User: The target is the probable L-asparaginase (ansA) of Deinococcus radiodurans: MPASLPRLALIHTGGTIASRPSPDGRGLTPQTPPALPGLEGVQVSEHQPFNLPSPHVTPAHMQQLAHLIEQLAGGHDAVVVTHGTDTLEETAFFLHLCLPAGLPVVLTGSMRHAEEVSWDGPGNLLDAAQVALCPQTAGRGPLVVFGGDIFDARTVTKVHTSAVDAFGGYPGPIGRIDRTAAGPQVHYFARPEPRPTFRPVTLERRVEILYAYAGWQGEGYAGALERADGLVIAALGTGNLPPELLPLIAATDKPVVLATRTHAGPILPVYGYAGGGATLVEAGAIPASFLNAHKARLLLLVLLNLGASREDIRRVFTQGVF

The starting minibinder is: SKVTITFKVDSPEEANKILMEIFFLASRYNIDTDYQIRNGKVVFWIRVNDPEEAERIAEEIKKLAEELGLEVTVEVREKE

The two are predicted to dock like this:
């Protein structure tokens, strides 16, 4: 049966895609949201809950965005979010955790601004809209579309500071969109995976990240632990730390999650020397699975604000219940 | 089939404890879950294609509620 036109909600939040060089020469500043390139047969509504460079986006902004998307769900078939690229992957993962999988939500941005030759904003925005409206996208939860690649929110990350194809991650894209003479073609390489929806009421808990390096003796650990309800450590390799951290981790009941500073790969706690990953996990550290440090922080933040026990937090991370 | 589970709860902490147990149960069945909290109640949705699996899950949730000492209403509905 013919139906009413597809209804797309376009939500602008800022970023380079919505920026121009300032007249005073001080660099890029937020300006007008980008126009959606012509998209025939689609009813578009536009929204702008905030207009921020992505370094200014906080988890509270991400929760505000999640609430807006749920308000729009009853009246729309899909959502596209424009977002600055520095924290886009964090917003995508927060939405993955806190929105049900049914409504397509696609995030995108640009590496170039509207005054640059061959700027990538219009292409990314059109691709995002067409992916969001594709029937095969339903049930996948929030996705990131960039440069024709379709990424899972759990694994996508910005891997280059300035390249137009700045997004990657391990294991890589889960699909592509390509343009053909017959129109856009969307292909997925993976099936949707079921997961819970988390709905914290507030985000007032604190989670801090510490970064391990050669010669680190735990500087900053005690202060961070005192201020925070939980910690994430970007550890070495498969989840190893200098030996000084072992007794410190053993001494707290607060959750301490091990992610890796390594570009890719899971925490693999197999080393038994003092500070080796096996010893840290035995002392109570929680392996982050494949999540990088800032995504592990968001998951821990959400779980703490849900009142999850340390044991439940460990089960979520290690069993992949996200 | 849609399984709707309603718990009466006295506090946000109690609600969150029930949430975690339902999430882990649903994960064992490889099933999406969602929920809503309002007016001292937690309502869960579990979407299950197989009606026999839906009834089995509903029974496990009732057992879980009994073990936790909670009043629960479980409904299994066919999709329209």
């Amino acid at each position: 049966m013919p139906a009413s036109l597809p209804r797309l909600a376009l939500i602008h939040t800022g970023g380079t895609i919505a920026s121009r060089p300032s007249p005073d020469g001080r660099g890029l500043t937020p300006q007008t949201p980008p126009a959606l390139p012509g998209l025939e047969g689609v009813q578009v509504s536009e929204h702008q809950p905030f207009n921020l460079p992505s370094p200014h986006v906080t988890p509270a902004h991400m929760q505000q965005l999640a609430h807006l998307i749920e308000q729009l769900a009853g009246g729309h078939d899909a959502v596209v979010v424009t977002h600055g690229t520095d924290t886009l992957e964090e917003t995508a993962f927060f939405l993955h955790l806190c929105l049900p999988a049914g409504l397509p939500v696609v995030l995108t941005g640009s590496m170039r601004h509207a005054e640059e030759v061959s700027w990538d904003g219009p292409g990314n925005l059109l691709d995002a809209a067409q992916v969001a409206l594709c029937p095969q996208t339903a049930g996948r939860g929030p996705l990131v579309v960039f440069g024709g690649d379709i990424f899972d929110a759990r694994t996508v990350t910005k891997v280059h500071t300035s390249a137009v194809d700045a997004f990657g991650g391990y294991p890589g894209p889960i699909g592509r969109i390509d343009r053909t003479a017959a129109g856009p073609q969307v292909h997925y390489f993976a099936r949707p995976e079921p997961r819970p929806t988390f709905r914290p009421v507030t985000l007032e808990r604190r989670v801090e990240i510490l970064y391990a390096y050669a010669g680190w003796q735990g500087e900053g650990y005690a202060g961070a632990l005192e201020r925070a309800d939980g910690l994430v450590i970007a550890a070495l390799g498969t989840g190893n730390l200098p030996p000084e951290l072992l007794p410190l981790i053993a001494a707290t009941d607060k959750p301490v999650v091990l992610a890796t500073r390594t570009h890719a790969g899971p925490i693999l706690p197999v080393y038994g020397y003092a500070g080796g990953g096996a010893t840290l996990v035995e002392a109570g550290a929680i392996p982050a699975s494949f999540l990088n440090a800032h995504k592990a922080r968001l998951l821990l933040l959400v779980l703490l604000n849900l009142g999850a026990s340390r044991e439940d937090i460990r089960r979520v991370f290690t069993q992949g219940v996200f | 089939s849609k399984v709707t589970i309603t718990f009466k709860v006295d506090s946000p902490e109690e609600a969150n404890k029930i949430l975690m147990e339902i999430f882990f149960l649903a994960s064992r069945y490889n099933i999406d879950t969602d929920y809503q909290i309002r007016n001292g109640k937690v309502v869960f949705w579990i979407r299950v294609n197989d009606p026999e699996e839906a009834e089995r899950i509903a029974e496990e949730i009732k057992k879980l509620a009994e073990e936790l000492g909670l009043e629960v209403t479980v409904e299994v509905r066919e999709k329209e």

How does it sit?

Model: Structures and outcomes here are computed, not measured, with each replacement's effect inferred from the predicted interface.

On the binder's first helix, M20 rests against target L306, A308 and D312, F23 against P196 and F198, and F24 against D312, R315, V316 and V321. The binder's second strand follows the target loop from P194 to R199, where binder T33 and Y35 make backbone hydrogen bonds and D34 forms a salt bridge with target R199.

User: What does M20F+F24W do?

Model: It ranks far lower than the start, which remains the incumbent, or best design so far. Both replacements enlarge side chains facing target D312 and its neighbours. Crowding is possible, but the predicted placement is too uncertain to tell.

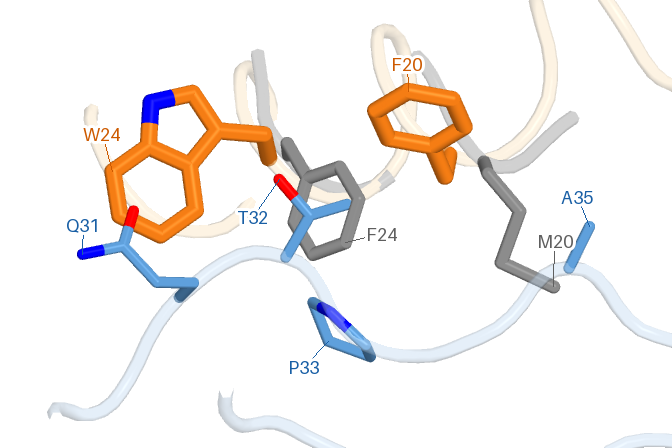
M20F+F24W near target Q31, T32 and P33, with the old binder overlaid on the new pose, old side chains gray, new ones orange and target residues blue. Only one of the repeated predictions is pictured each time, with dashes for its possible hydrogen bonds; some don't hold up in repeat predictions, and the text doesn't count them.

User: And M20Y+D32W?

Model: This variant probably ranks lower. Y20 reaches target L303 and V316 but leaves L306, while W32 adds contact with target A101 and gives up the hydrogen bond to R195. Binder N16 also loses its bond to target L306, so the losses may outweigh the gains.

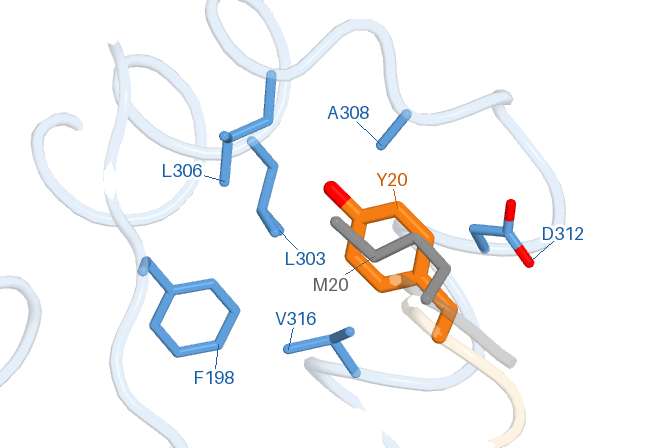
M20Y among target L303, A308, D312 and V316.

User: What about T33E+D34W?

Model: It ranks far lower, with no reliable placement. Tryptophan cannot keep D34's salt bridge to target R199, a plausible cost, though T33E may contribute.

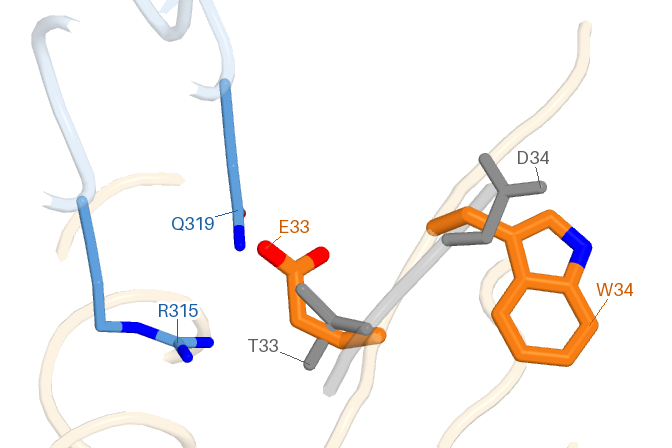
T33E+D34W near target R315 and Q319, with the old binder overlaid on the new pose.

User: How does M20W+S27D fare?

Model: It ranks higher and becomes the incumbent. W20 keeps methionine's partners and adds target F198, L303 and V316, although binder N16 loses its hydrogen bond. D27 touches target V321 as serine does. The broad indole ring seems to fill this mostly hydrophobic patch better, but neither replacement is tested alone.

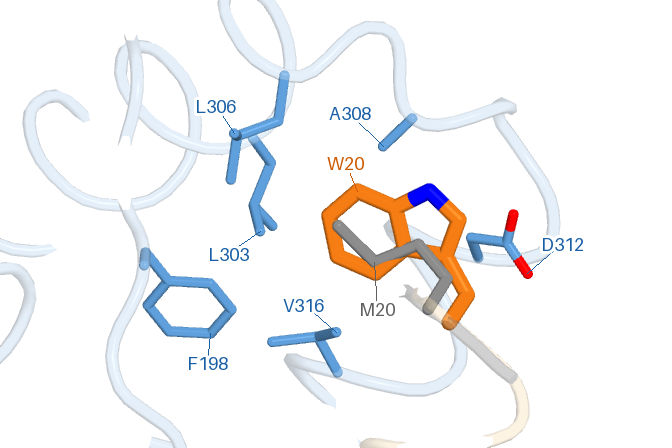
M20W among target F198, L303, L306 and V316.

User: What happens with F23M+D32M?

Model: The variant ranks lower than the incumbent. M23 still meets target P196 and F198, but M32 lacks aspartate's hydrogen bond to target R195, and binder T33 loses a backbone bond to target T197. A loosened strand may be responsible, even though N16 regains its bond.

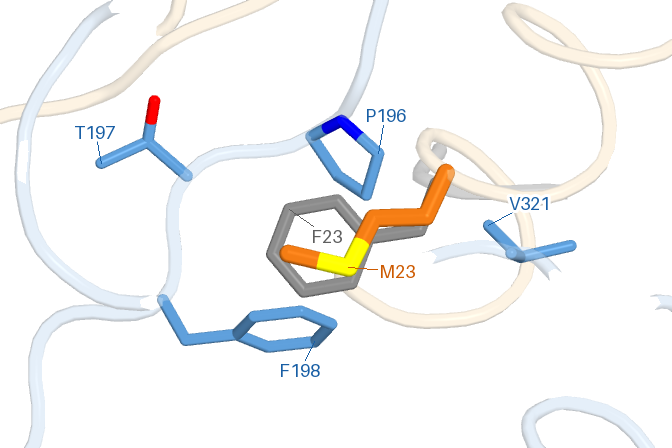
F23M beside target P196 and F198.

User: And F23Y+Y35D?

Model: This also ranks lower. Y23 keeps phenylalanine's partners, whereas D35 loses the packing against target R199 and one of two hydrogen bonds to it. A negative charge there appears to be a poor substitute for a ring lying against the arginine.

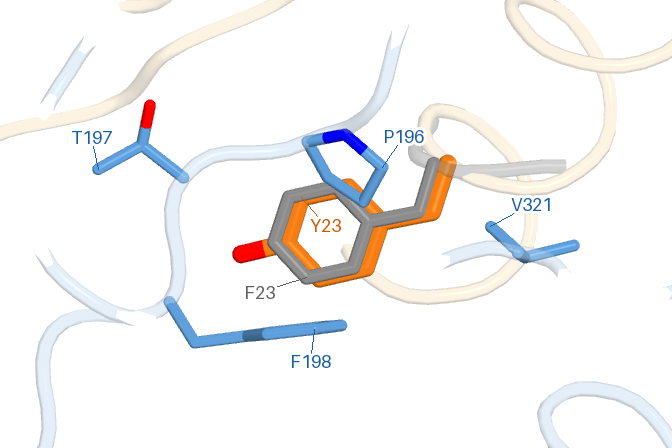
F23Y beside target P196 and F198.

User: Where does F23M+D34Q rank?

Model: Far lower, and its docking is uncertain. M23 stays docked when paired with D32M, so suspicion falls on D34Q, whose neutral amide cannot form a salt bridge with target R199.

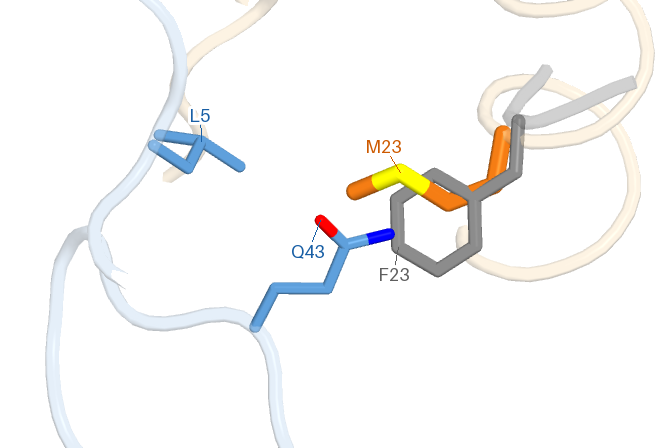
F23M near target L5 and Q43, with the old binder overlaid on the new pose.

User: What about F23I+D32E?

Model: It ranks slightly higher, and both replacements carry forward. I23 holds the same nonpolar partners, target P196 and F198. E32 loses the hydrogen bond to target R195 and only grazes that area. The contacts do not clearly explain the small gain.

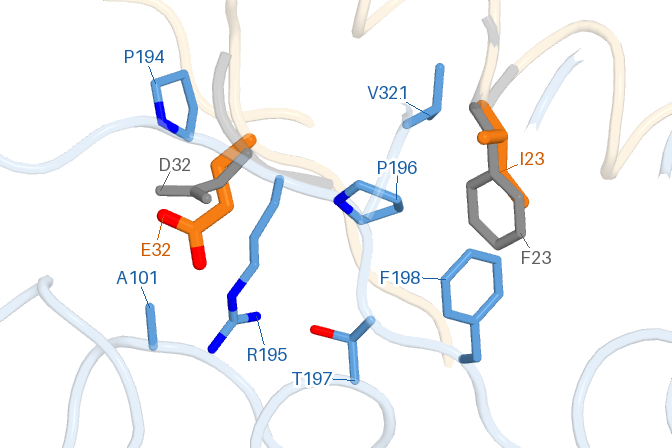
F23I+D32E near target P194, R195, P196 and F198.

User: What does W20V+T33Y do?

Model: It ranks far lower, without a dependable pose. Valine is probably too short to span W20's patch, and tyrosine may be too bulky where T33 meets target P196.

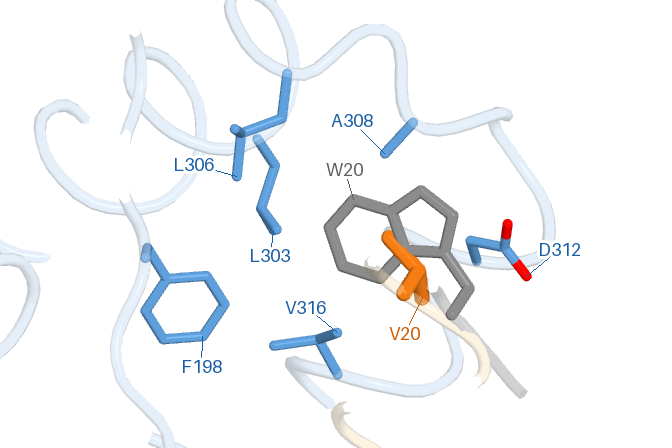
W20V with target F198, L303, L306 and V316.

User: And T33H+Q36N?

Model: That variant ranks lower. H33 still touches target P196, and binder position 36 only brushes the target either way. Elsewhere, binder W20, I23 and N30 lose contact with target V316, P196 and P194 respectively, suggesting that the binder sits less snugly.

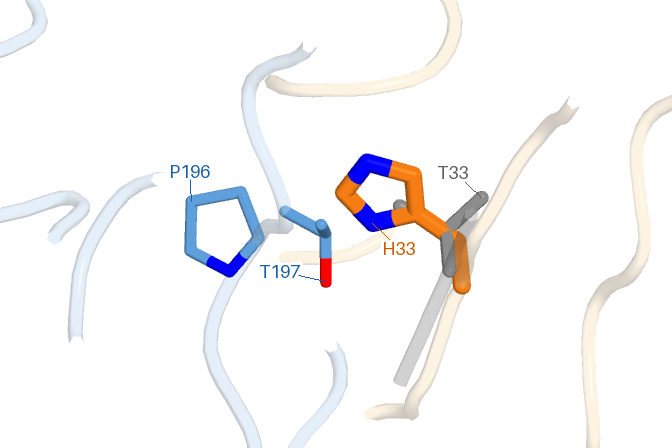
T33H beside target P196 and T197.

User: How about I23F+D34S?

Model: It ranks far lower and has no trustworthy placement. F23 is tolerated in earlier incumbents, so the likelier cause is removing the charge that pairs with target R199.

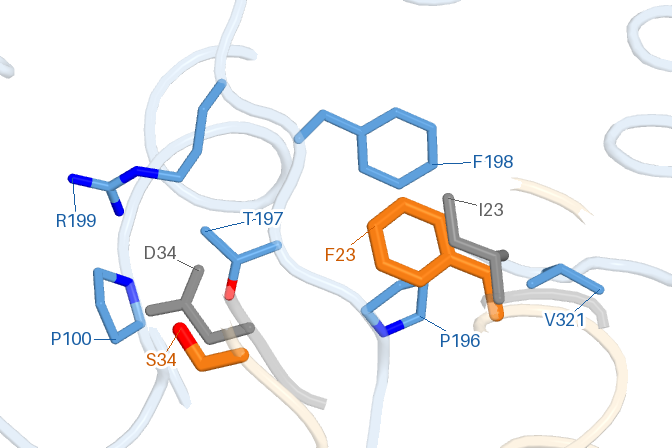
I23F+D34S near target P196, T197, F198 and R199.

User: What happens with N16R+I31A+T33V?

Model: The variant ranks far higher and takes over as incumbent. V33 keeps the contact with target P196 and makes a backbone hydrogen bond to T197 that the previous incumbent lacks. Valine favors strands and suits a nonpolar proline ring, which may settle the pairing. R16 and A31, like their predecessors, hardly reach the target, and binder W20 loses its contact with target V316. Still, the gain cannot be assigned to any one replacement.

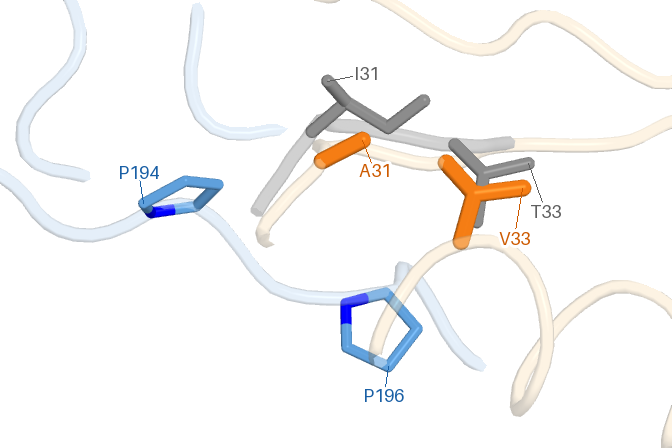
T33V and I31A beside target P194 and P196.

User: And I23W+F24H?

Model: It ranks far lower, and the binder is modelled in a different pose. W23 lies against target E46 and Q48, while H24 skims target T32. Extra bulk at 23 or polarity at 24 may disfavor the original site.

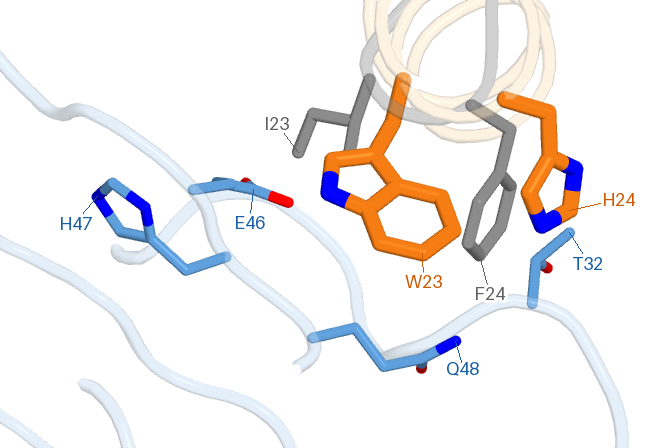
I23W+F24H near target T32, E46 and Q48, with the old binder overlaid on the new pose.

User: What about R16N+F24L+V33T?

Model: This ranks far lower, with its placement unresolved. N16 and T33 both occur in docked designs, which suggests that leucine cannot replace F24's ring against target R315, V316 and V321. Undoing part of the previous gain may also matter.

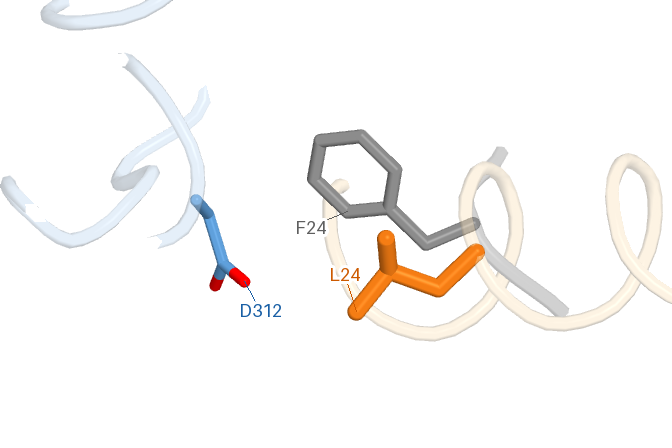
F24L near target D312, with the old binder overlaid on the new pose.

User: Which design ranks highest overall?

Model: The one carrying N16R+M20W+F23I+S27D+I31A+D32E+T33V. It ranks far higher than the start and has a confidently predicted interface: SKVTITFKVDSPEEARKILWEIIFLADRYNAEVDYQIRNGKVVFWIRVNDPEEAERIAEEIKKLAEELGLEVTVEVREKE

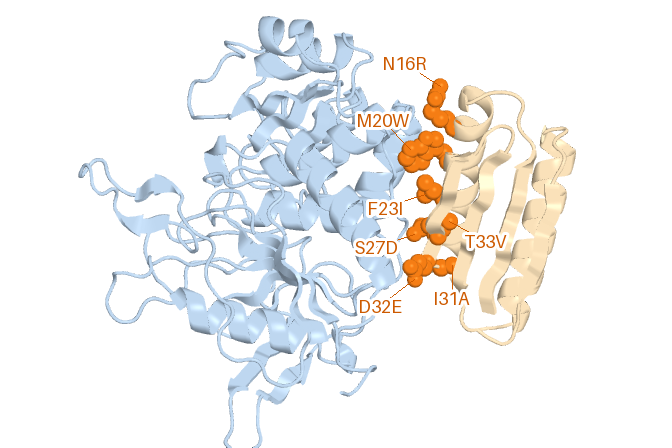
The final complex, with the target pale blue, the binder pale orange and side chains that differ from the start as orange spheres.

User: What does this target want from a binder?

Model: The predictions favor a hydrophobic helix face beside a strand that pairs with the target's loop. On the helix, that means tryptophan at 20 against target F198, L303 and L306, isoleucine or phenylalanine at 23 against P196 and F198, and phenylalanine at 24 against R315, V316 and V321. On the strand, they favor valine at 33 beside target P196 and T197, with aspartate at 34 and tyrosine at 35 engaging target R199.

They disfavor variants that remove the charge at binder position 34, replace F24 or Y35, shrink W20 to valine, or put larger side chains at 33. Because the replacements all come in combinations, each of these preferences is an inference.